Designing a minibinder against an Acinetobacter bacteriophage lysin domain-containing protein

Target sequence: MIYDGQSVDSYQTQNTPQVTVTENKERSAPFSFGSDGSRSQIDIHKFVAKLQSISGFSSTAKCAKSVRIALQSAGAKIISHPVAASDWGDTLTKIGYRQIQPAFDHPQKGDIYIIKRTPNHIYGHIAGYSGSQWISDFKQNSYDVYRDDNVTYTYYRPL

Starting binder sequence: GSNLSEEEIKAIVELLRNAVKEGDAEVLYEFIRKFKLSEHQIFIFLEIAHALEEAEEDESEKQIEEVMRDMFVFLKEIAKEQ

This is the structural model for those sequences.
Amino acid sequence: MIYDGQSVDSYQTQNTPQVTVTENKERSAPFSFGSDGSRSQIDIHKFVAKLQSISGFSSTAKCAKSVRIALQSAGAKIISHPVAASDWGDTLTKIGYRQIQPAFDHPQKGDIYIIKRTPNHIYGHIAGYSGSQWISDFKQNSYDVYRDDNVTYTYYRPL
Amino acid sequence: GSNLSEEEIKAIVELLRNAVKEGDAEVLYEFIRKFKLSEHQIFIFLEIAHALEEAEEDESEKQIEEVMRDMFVFLKEIAKEQ
Repeated sequence: MIYDGQSVDSYQTQNTPQVTVTENKERSAPFSFGSDGSRSQIDIHKFVAKLQSISGFSSTAKCAKSVRIALQSAGAKIISHPVAASDWGDTLTKIGYRQIQPAFDHPQKGDIYIIKRTPNHIYGHIAGYSGSQWISDFKQNSYDVYRDDNVTYTYYRPL
Repeated sequence: GSNLSEEEIKAIVELLRNAVKEGDAEVLYEFIRKFKLSEHQIFIFLEIAHALEEAEEDESEKQIEEVMRDMFVFLKEIAKEQ
């Protein structure tokens, strides 16, 4: 049996079978997170739309601010946050994101990744996925915007 | 100058903080020109300046202190290269 019903229709968006739907509703039951259920209800469409509208075409050194503004416009309750994008992991999990293995081969709308600080980029980087491109304070050609040799990524998905 | 004391660096950091707080972009541009920052160094400087602006808007003394330390370290690094 060499064919199991994964038709060509499902591949027009570069989705793999494990990324078959953008959001599986039966798995969208309130996901467990590290809190008792007081979770931000983030409107991913608003997040992406705001991030697209405030981002430019080249870096302005404001990646964390841009992502924060977009998240807050979408309903995220961000009361305090670190200065450096590199340190935003806890901030993201507190608003309902869950850290997963980097999924750059199959990103989903609303995913967020972080580049940890390097000697050349003291605050690190943060960007959100619009459904077609990564966006920070600017619309990116790809996720790998640092030229440093040793770059560490962390990756977060809204649930 | 290339031989700045810690006191001189601290004074420059306070000058730059006041410039950010007052929105005085000319002071920031003069700093960039005087120290002949490379494009890469300008990016780092702007990151720090924007972080300071945000910390001032939030009235967060903890974040202000953190960013001021980052600016001090940055100034030490570029002063060694002069």

All structures and binding changes described here are computational predictions, not experimental observations.

After S2L+H40R, the binder shows a predicted gain in affinity over the starting design. His40, in binder helix 3, only rested against target Asn120, whereas the longer Arg40 hydrogen-bonds to that residue and to the backbone of target Pro119, and the pose shifts. Binder loop position 2 makes no steady contact as serine or leucine, so arginine is the likelier cause. This variant becomes the current lead.

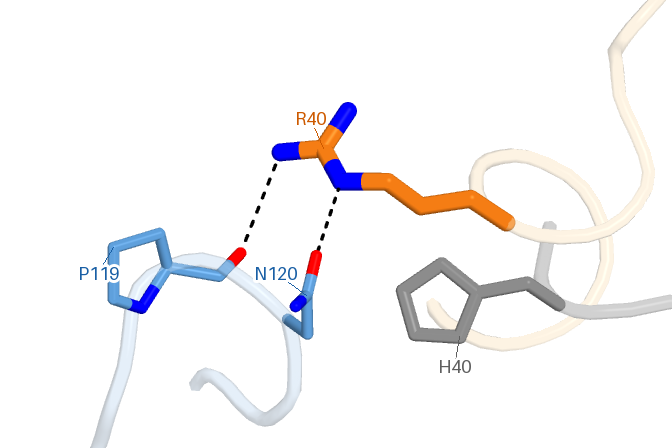
H40R beside target Pro119 and Asn120, with the old side chain gray, the new one orange and target residues blue. In every panel, a dashed line is a polar contact in that particular model; some don't hold up in repeat predictions, and the text doesn't count them.

The next variant tries R40W+V67A, and modelled binding drops sharply. Tryptophan replaces the flexible hydrogen-bond donor at 40 with a rigid ring, while alanine shortens the helix 4 side chain that touched target Val83. The variant cannot be placed confidently on the target, and both substitutions are discarded.

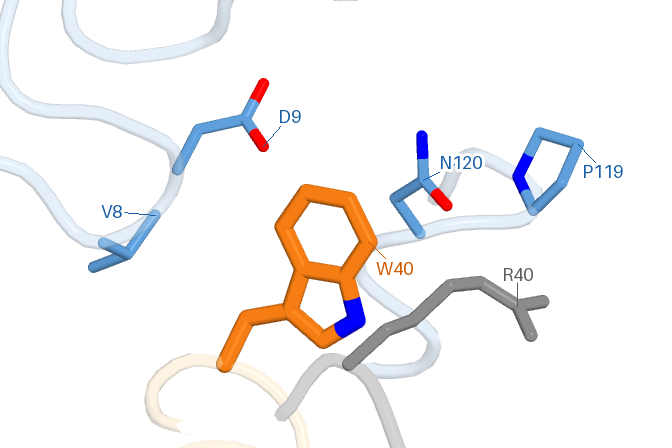
R40W near target Pro119 and Asn120.

With R40S+E57K installed, the design is predicted to be a far inferior binder. Ser40 loses the hydrogen bonds of arginine, and the charge reversal at 57, also in helix 3, removes a salt bridge to target Lys65. The pose shifts, and binder Glu54 loses its bridge to target Arg68 as well.

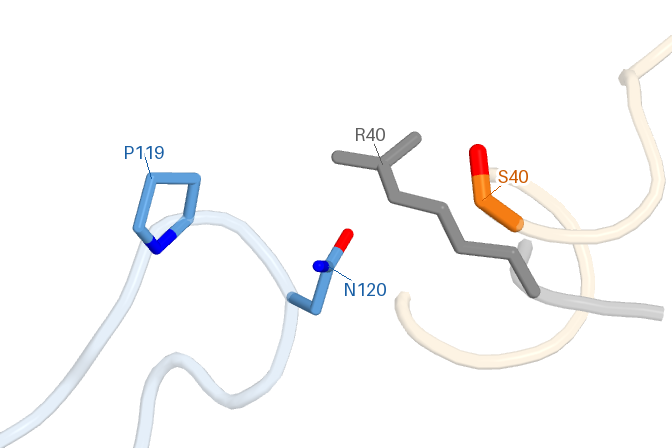
R40S near target Pro119 and Asn120.

After E57K+Q63K, computed affinity falls far below that of the current lead. Binder Glu57 paired with target Lys65, and Gln63, in helix 4, hydrogen-bonded to the backbone of target His81 and lay against Val83. No reliable pose emerges, but adding positive charge near the target's basic residues plausibly causes repulsion.

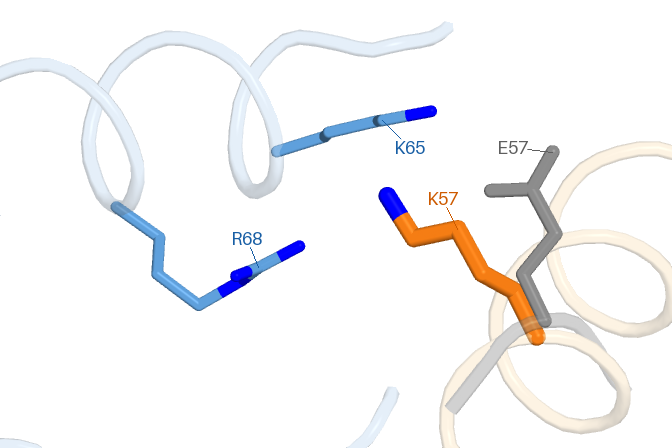
E57K near target Lys65 and Arg68, with the variant laid onto the earlier design's pose.

Trying E39Q+R40I+E47A lowers predicted binding steeply. In helix 3, Glu39 only grazed target Gln6, but Arg40 supplied hydrogen bonds that an isoleucine side chain cannot, and Glu47 lay against target Tyr123. The variant's placement is uncertain, and the loss cannot be assigned to one substitution.

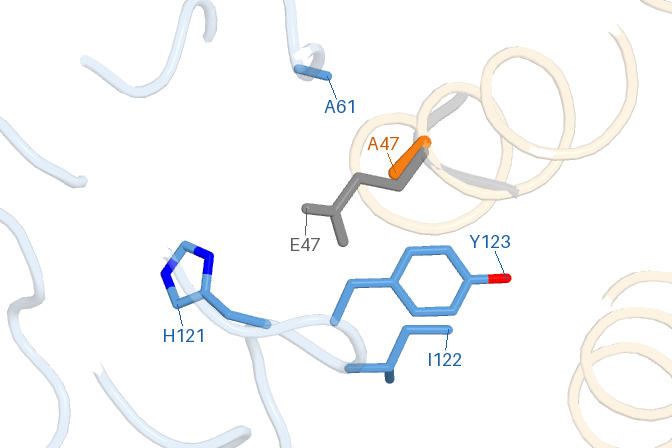
E47A near target His121, Ile122 and Tyr123, with the variant laid onto the earlier design's pose.

With R40W+I48A in place, the binder is expected to be much weaker. Besides giving up arginine, it trims Ile48, the helix 3 side chain nestled against target Ile122 and Tyr123. Alanine would cover less of this hydrophobic surface, although no dependable pose is available to confirm that.

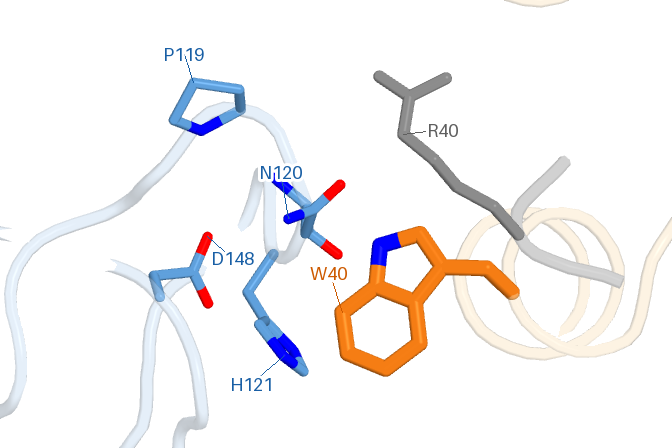
R40W near target Pro119, Asn120 and His121.

After Y29K+E39K+L75I, the binder gains predicted affinity over the current lead. Position 29 in helix 2 and position 75 in helix 4 make no steady target contact before or after, and Lys39 gives up the marginal touch on target Gln6. The contacts do not explain the gain. All three substitutions are carried forward.

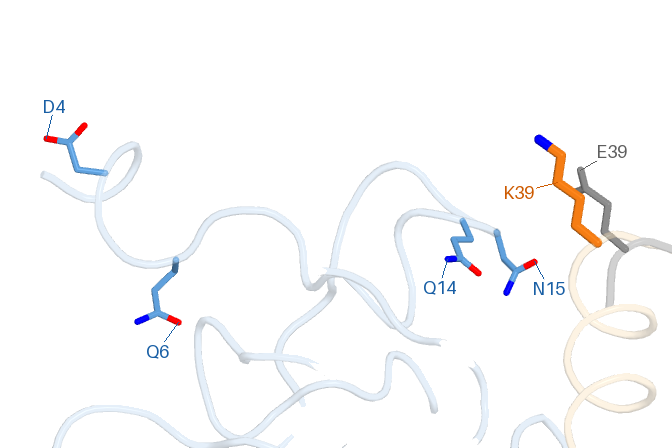
E39K near target Asp4 and Gln6.

The next variant tries K39P+E54L+E57K, and binding drops heavily in the model. Pro39 makes no steady contact and may strain helix 3. Binder Glu54 touched target Lys65 and bridged to Arg68, but Leu54 lies against Lys62 instead, and Lys57 forfeits the bridge to Lys65. The pose shifts, loosening contacts with target Ala61 and Lys62. New links from binder Glu47 to the target Ile122 backbone and from binder Asp58 to target Arg68 evidently do not compensate.

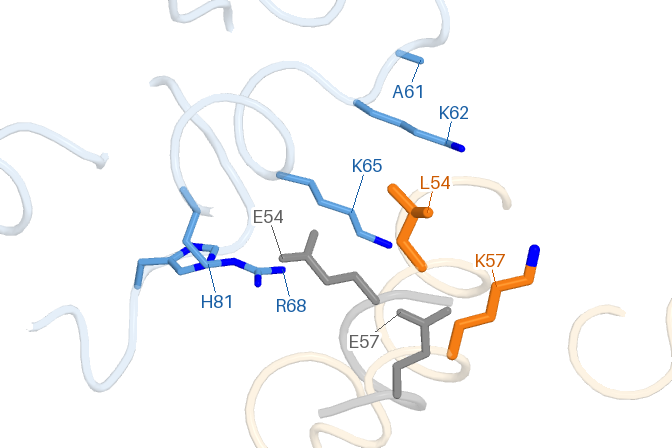
E54L+E57K near target Lys62, Lys65 and Arg68.

With K39G+E57D+D70N installed, the design proves far inferior in the prediction. Glycine, at a position without target contact, may loosen helix 3. Asp57 keeps the charge that paired with target Lys65 but shortens its reach, and Asn70 neutralizes the helix 4 aspartate that hydrogen-bonded to target Tyr123. With no trustworthy pose, any of these could be responsible.

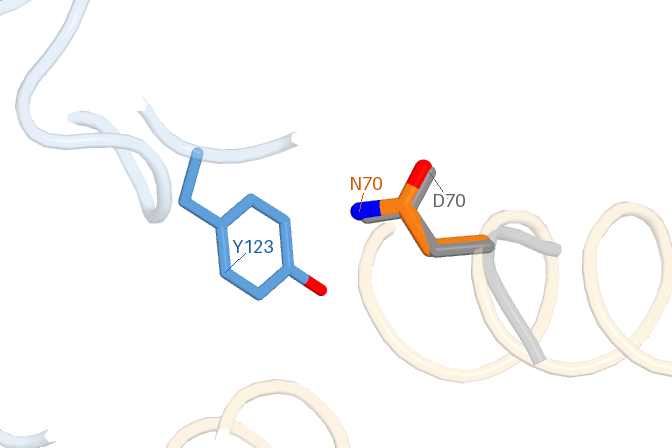
D70N near target Tyr123, with the variant laid onto the earlier design's pose.

After K39R+F43L, the binder shows a loss in predicted affinity relative to the current lead. Position 39 still has no steady partner, while Leu43, in helix 3, loses the contact that phenylalanine made with target Ala61. The pose shifts and binder Glu47 also leaves Ala61. Binder Asp58 gains a bridge to target Arg68 and binder Gln63 a hydrogen bond to target His81, yet the current lead is retained.

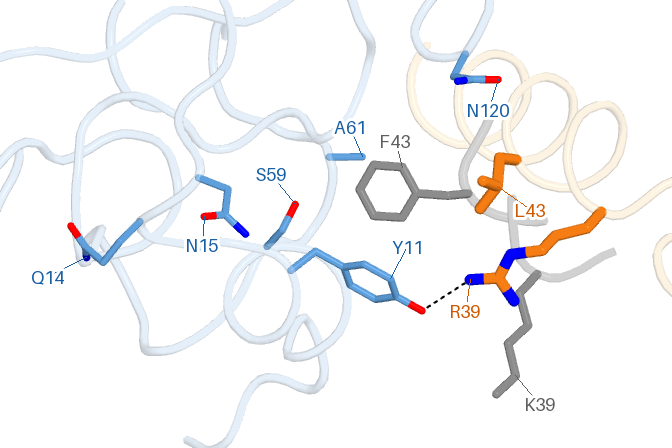
K39R+F43L near target Gln14, Ala61 and Asn120.

Trying F43N+H50A raises modelled binding. Asn43 also loses target Ala61, so that contact is dispensable here. Ala50, in helix 3, gives up a hydrogen bond to the target Thr60 backbone but stays against Ala61 and Lys62. Meanwhile binder Glu47 trades its Ala61 contact for hydrogen bonds to target His121 and the Ile122 backbone, and binder Glu53 bridges to target Lys62. The smaller side chains may let their neighbors reach these partners, though neither substitution is tested alone. This variant is the new current lead.

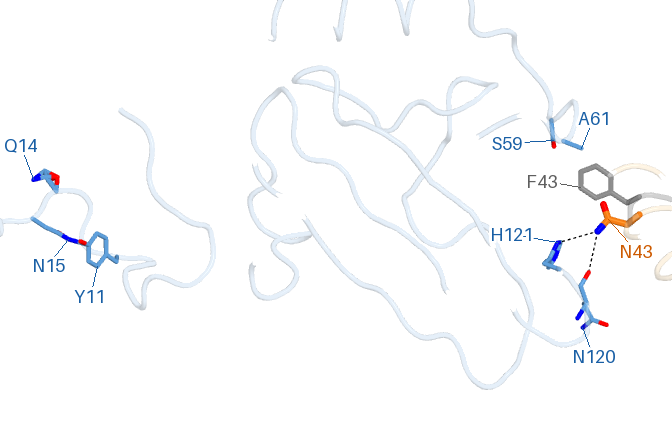
F43N near target Ala61, Asn120 and His121.

With R40K+L46I+E57R installed, the binder is predicted to be far weaker. Lys40 touches target Asn120, as Arg40 does in the current lead, and Ile46, in helix 3, loses only a glancing contact with target Ala61. The clearest change is at 57, where a salt bridge gives way to a positive charge close to target Lys65, making repulsion a likely contributor.

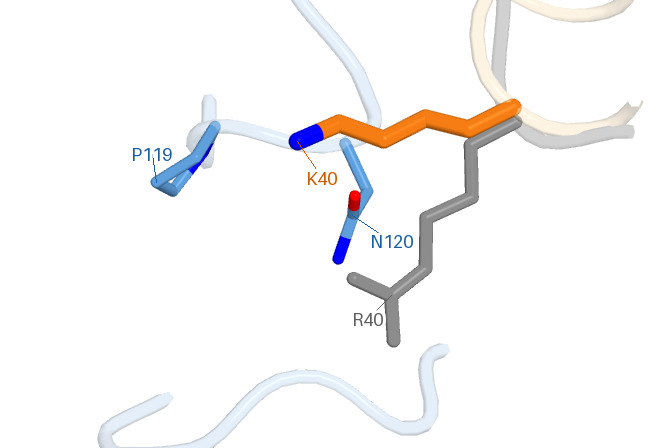
R40K near target Pro119 and Asn120.

After E47L+A50Y+E54I, computed affinity is far lower than in the current lead. Leucine cannot make the hydrogen bonds from binder Glu47 to target His121 and Ile122, tyrosine may crowd target Ala61 and Lys62, and isoleucine cannot bridge to target Arg68. These remain inferences, since the variant finds no convincing pose.

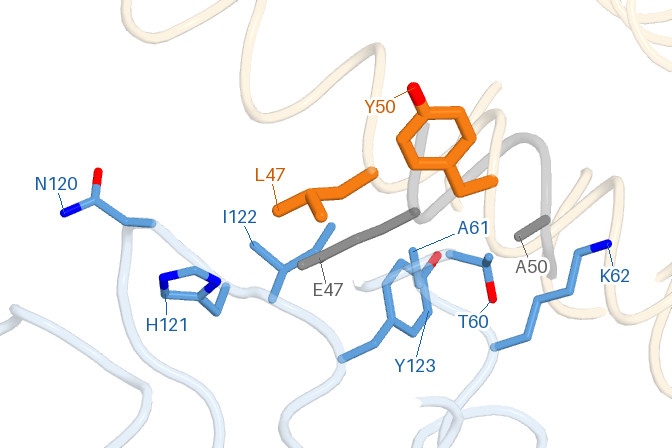
E47L+A50Y near target Ala61, Lys62, His121 and Ile122.

The next variant tries E54T+E56I, and predicted binding rises. Thr54 keeps the contact with target Lys65 but loses the bridge to Arg68, and position 56, in helix 3, has no steady partner either way. These contacts do not account for the gain, but they show that position 54 need not be acidic. Both substitutions enter the current lead, in which binder Asp58 pairs with target Arg68.

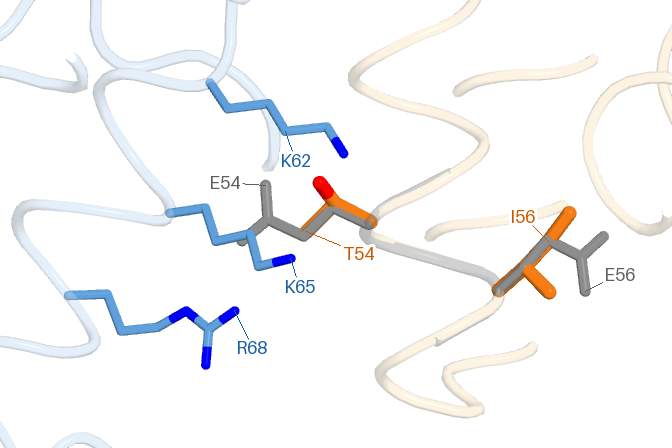
E54T+E56I near target Lys62, Lys65 and Arg68, with the old binder laid onto the new pose.

With I48V+E57L+Q63R installed, the design is expected to be a much poorer binder. The shorter Val48 keeps target Tyr123 but loses Ile122, and Leu57 merely brushes target Lys65. Arg63 touches target His81 and Val83 without the backbone hydrogen bond of glutamine. Binder Asn43 also loses the hydrogen bonds it makes in the current lead, to target His121 and the Asn120 backbone. The substitutions are discarded.

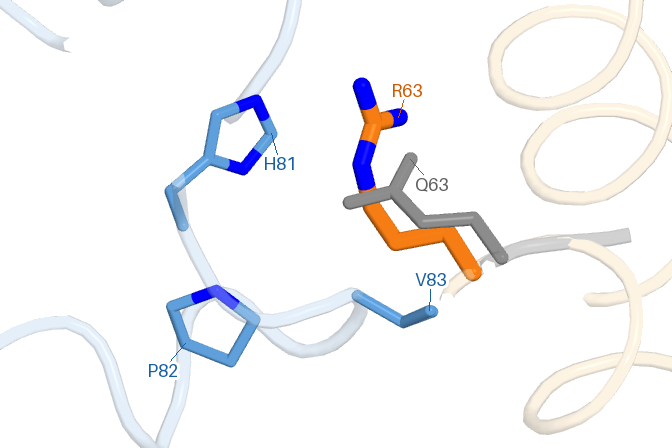
Q63R near target His81, Pro82 and Val83.

The best design overall carries S2L+Y29K+E39K+H40R+F43N+H50A+E54T+E56I+L75I. It is predicted to bind far better than the starting design, with a confidently modelled interface.

Final binder sequence: GLNLSEEEIKAIVELLRNAVKEGDAEVLKEFIRKFKLSKRQINIFLEIAAALETAIEDESEKQIEEVMRDMFVFIKEIAKEQ

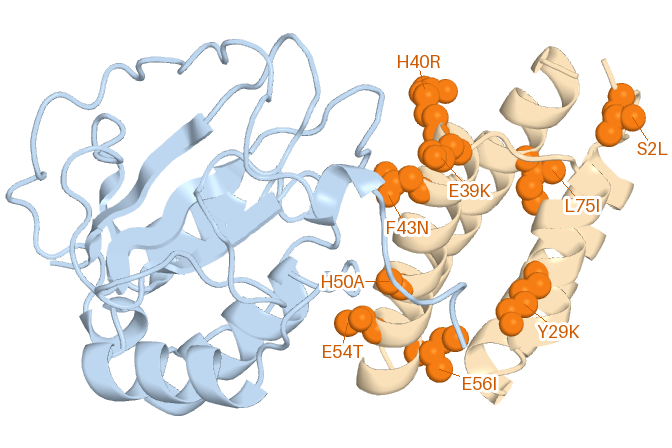
The final complex, with the target pale blue, the binder pale orange and side chains that differ from the start as orange spheres.

The predictions favor a binder whose helices 3 and 4 meet the target loop from Pro119 to Tyr123 with both polar and hydrophobic groups. Binder Arg40, Asn43 and Glu47 supply hydrogen bonds to its backbone and to Asn120 and His121. Binder Ile44, Ile48 and Ala51 cover target Ile122 and Tyr123, and binder Asp70 hydrogen-bonds to that tyrosine. Binder Gln63 holds the target His81 backbone and joins Glu66 and Val67 around target Val83.

Toward the target's basic patch, the predictions favor acids at binder positions 53, 57 and 58, facing Lys62, Lys65 and Arg68, with small side chains such as Ala50 and Thr54 alongside. They argue against positive charge at 57 or 63, bulk at 50, trimming Ile48, and replacing Arg40, Glu47 or Glu57. Because substitutions were always combined, these preferences reflect patterns across variants rather than isolated effects.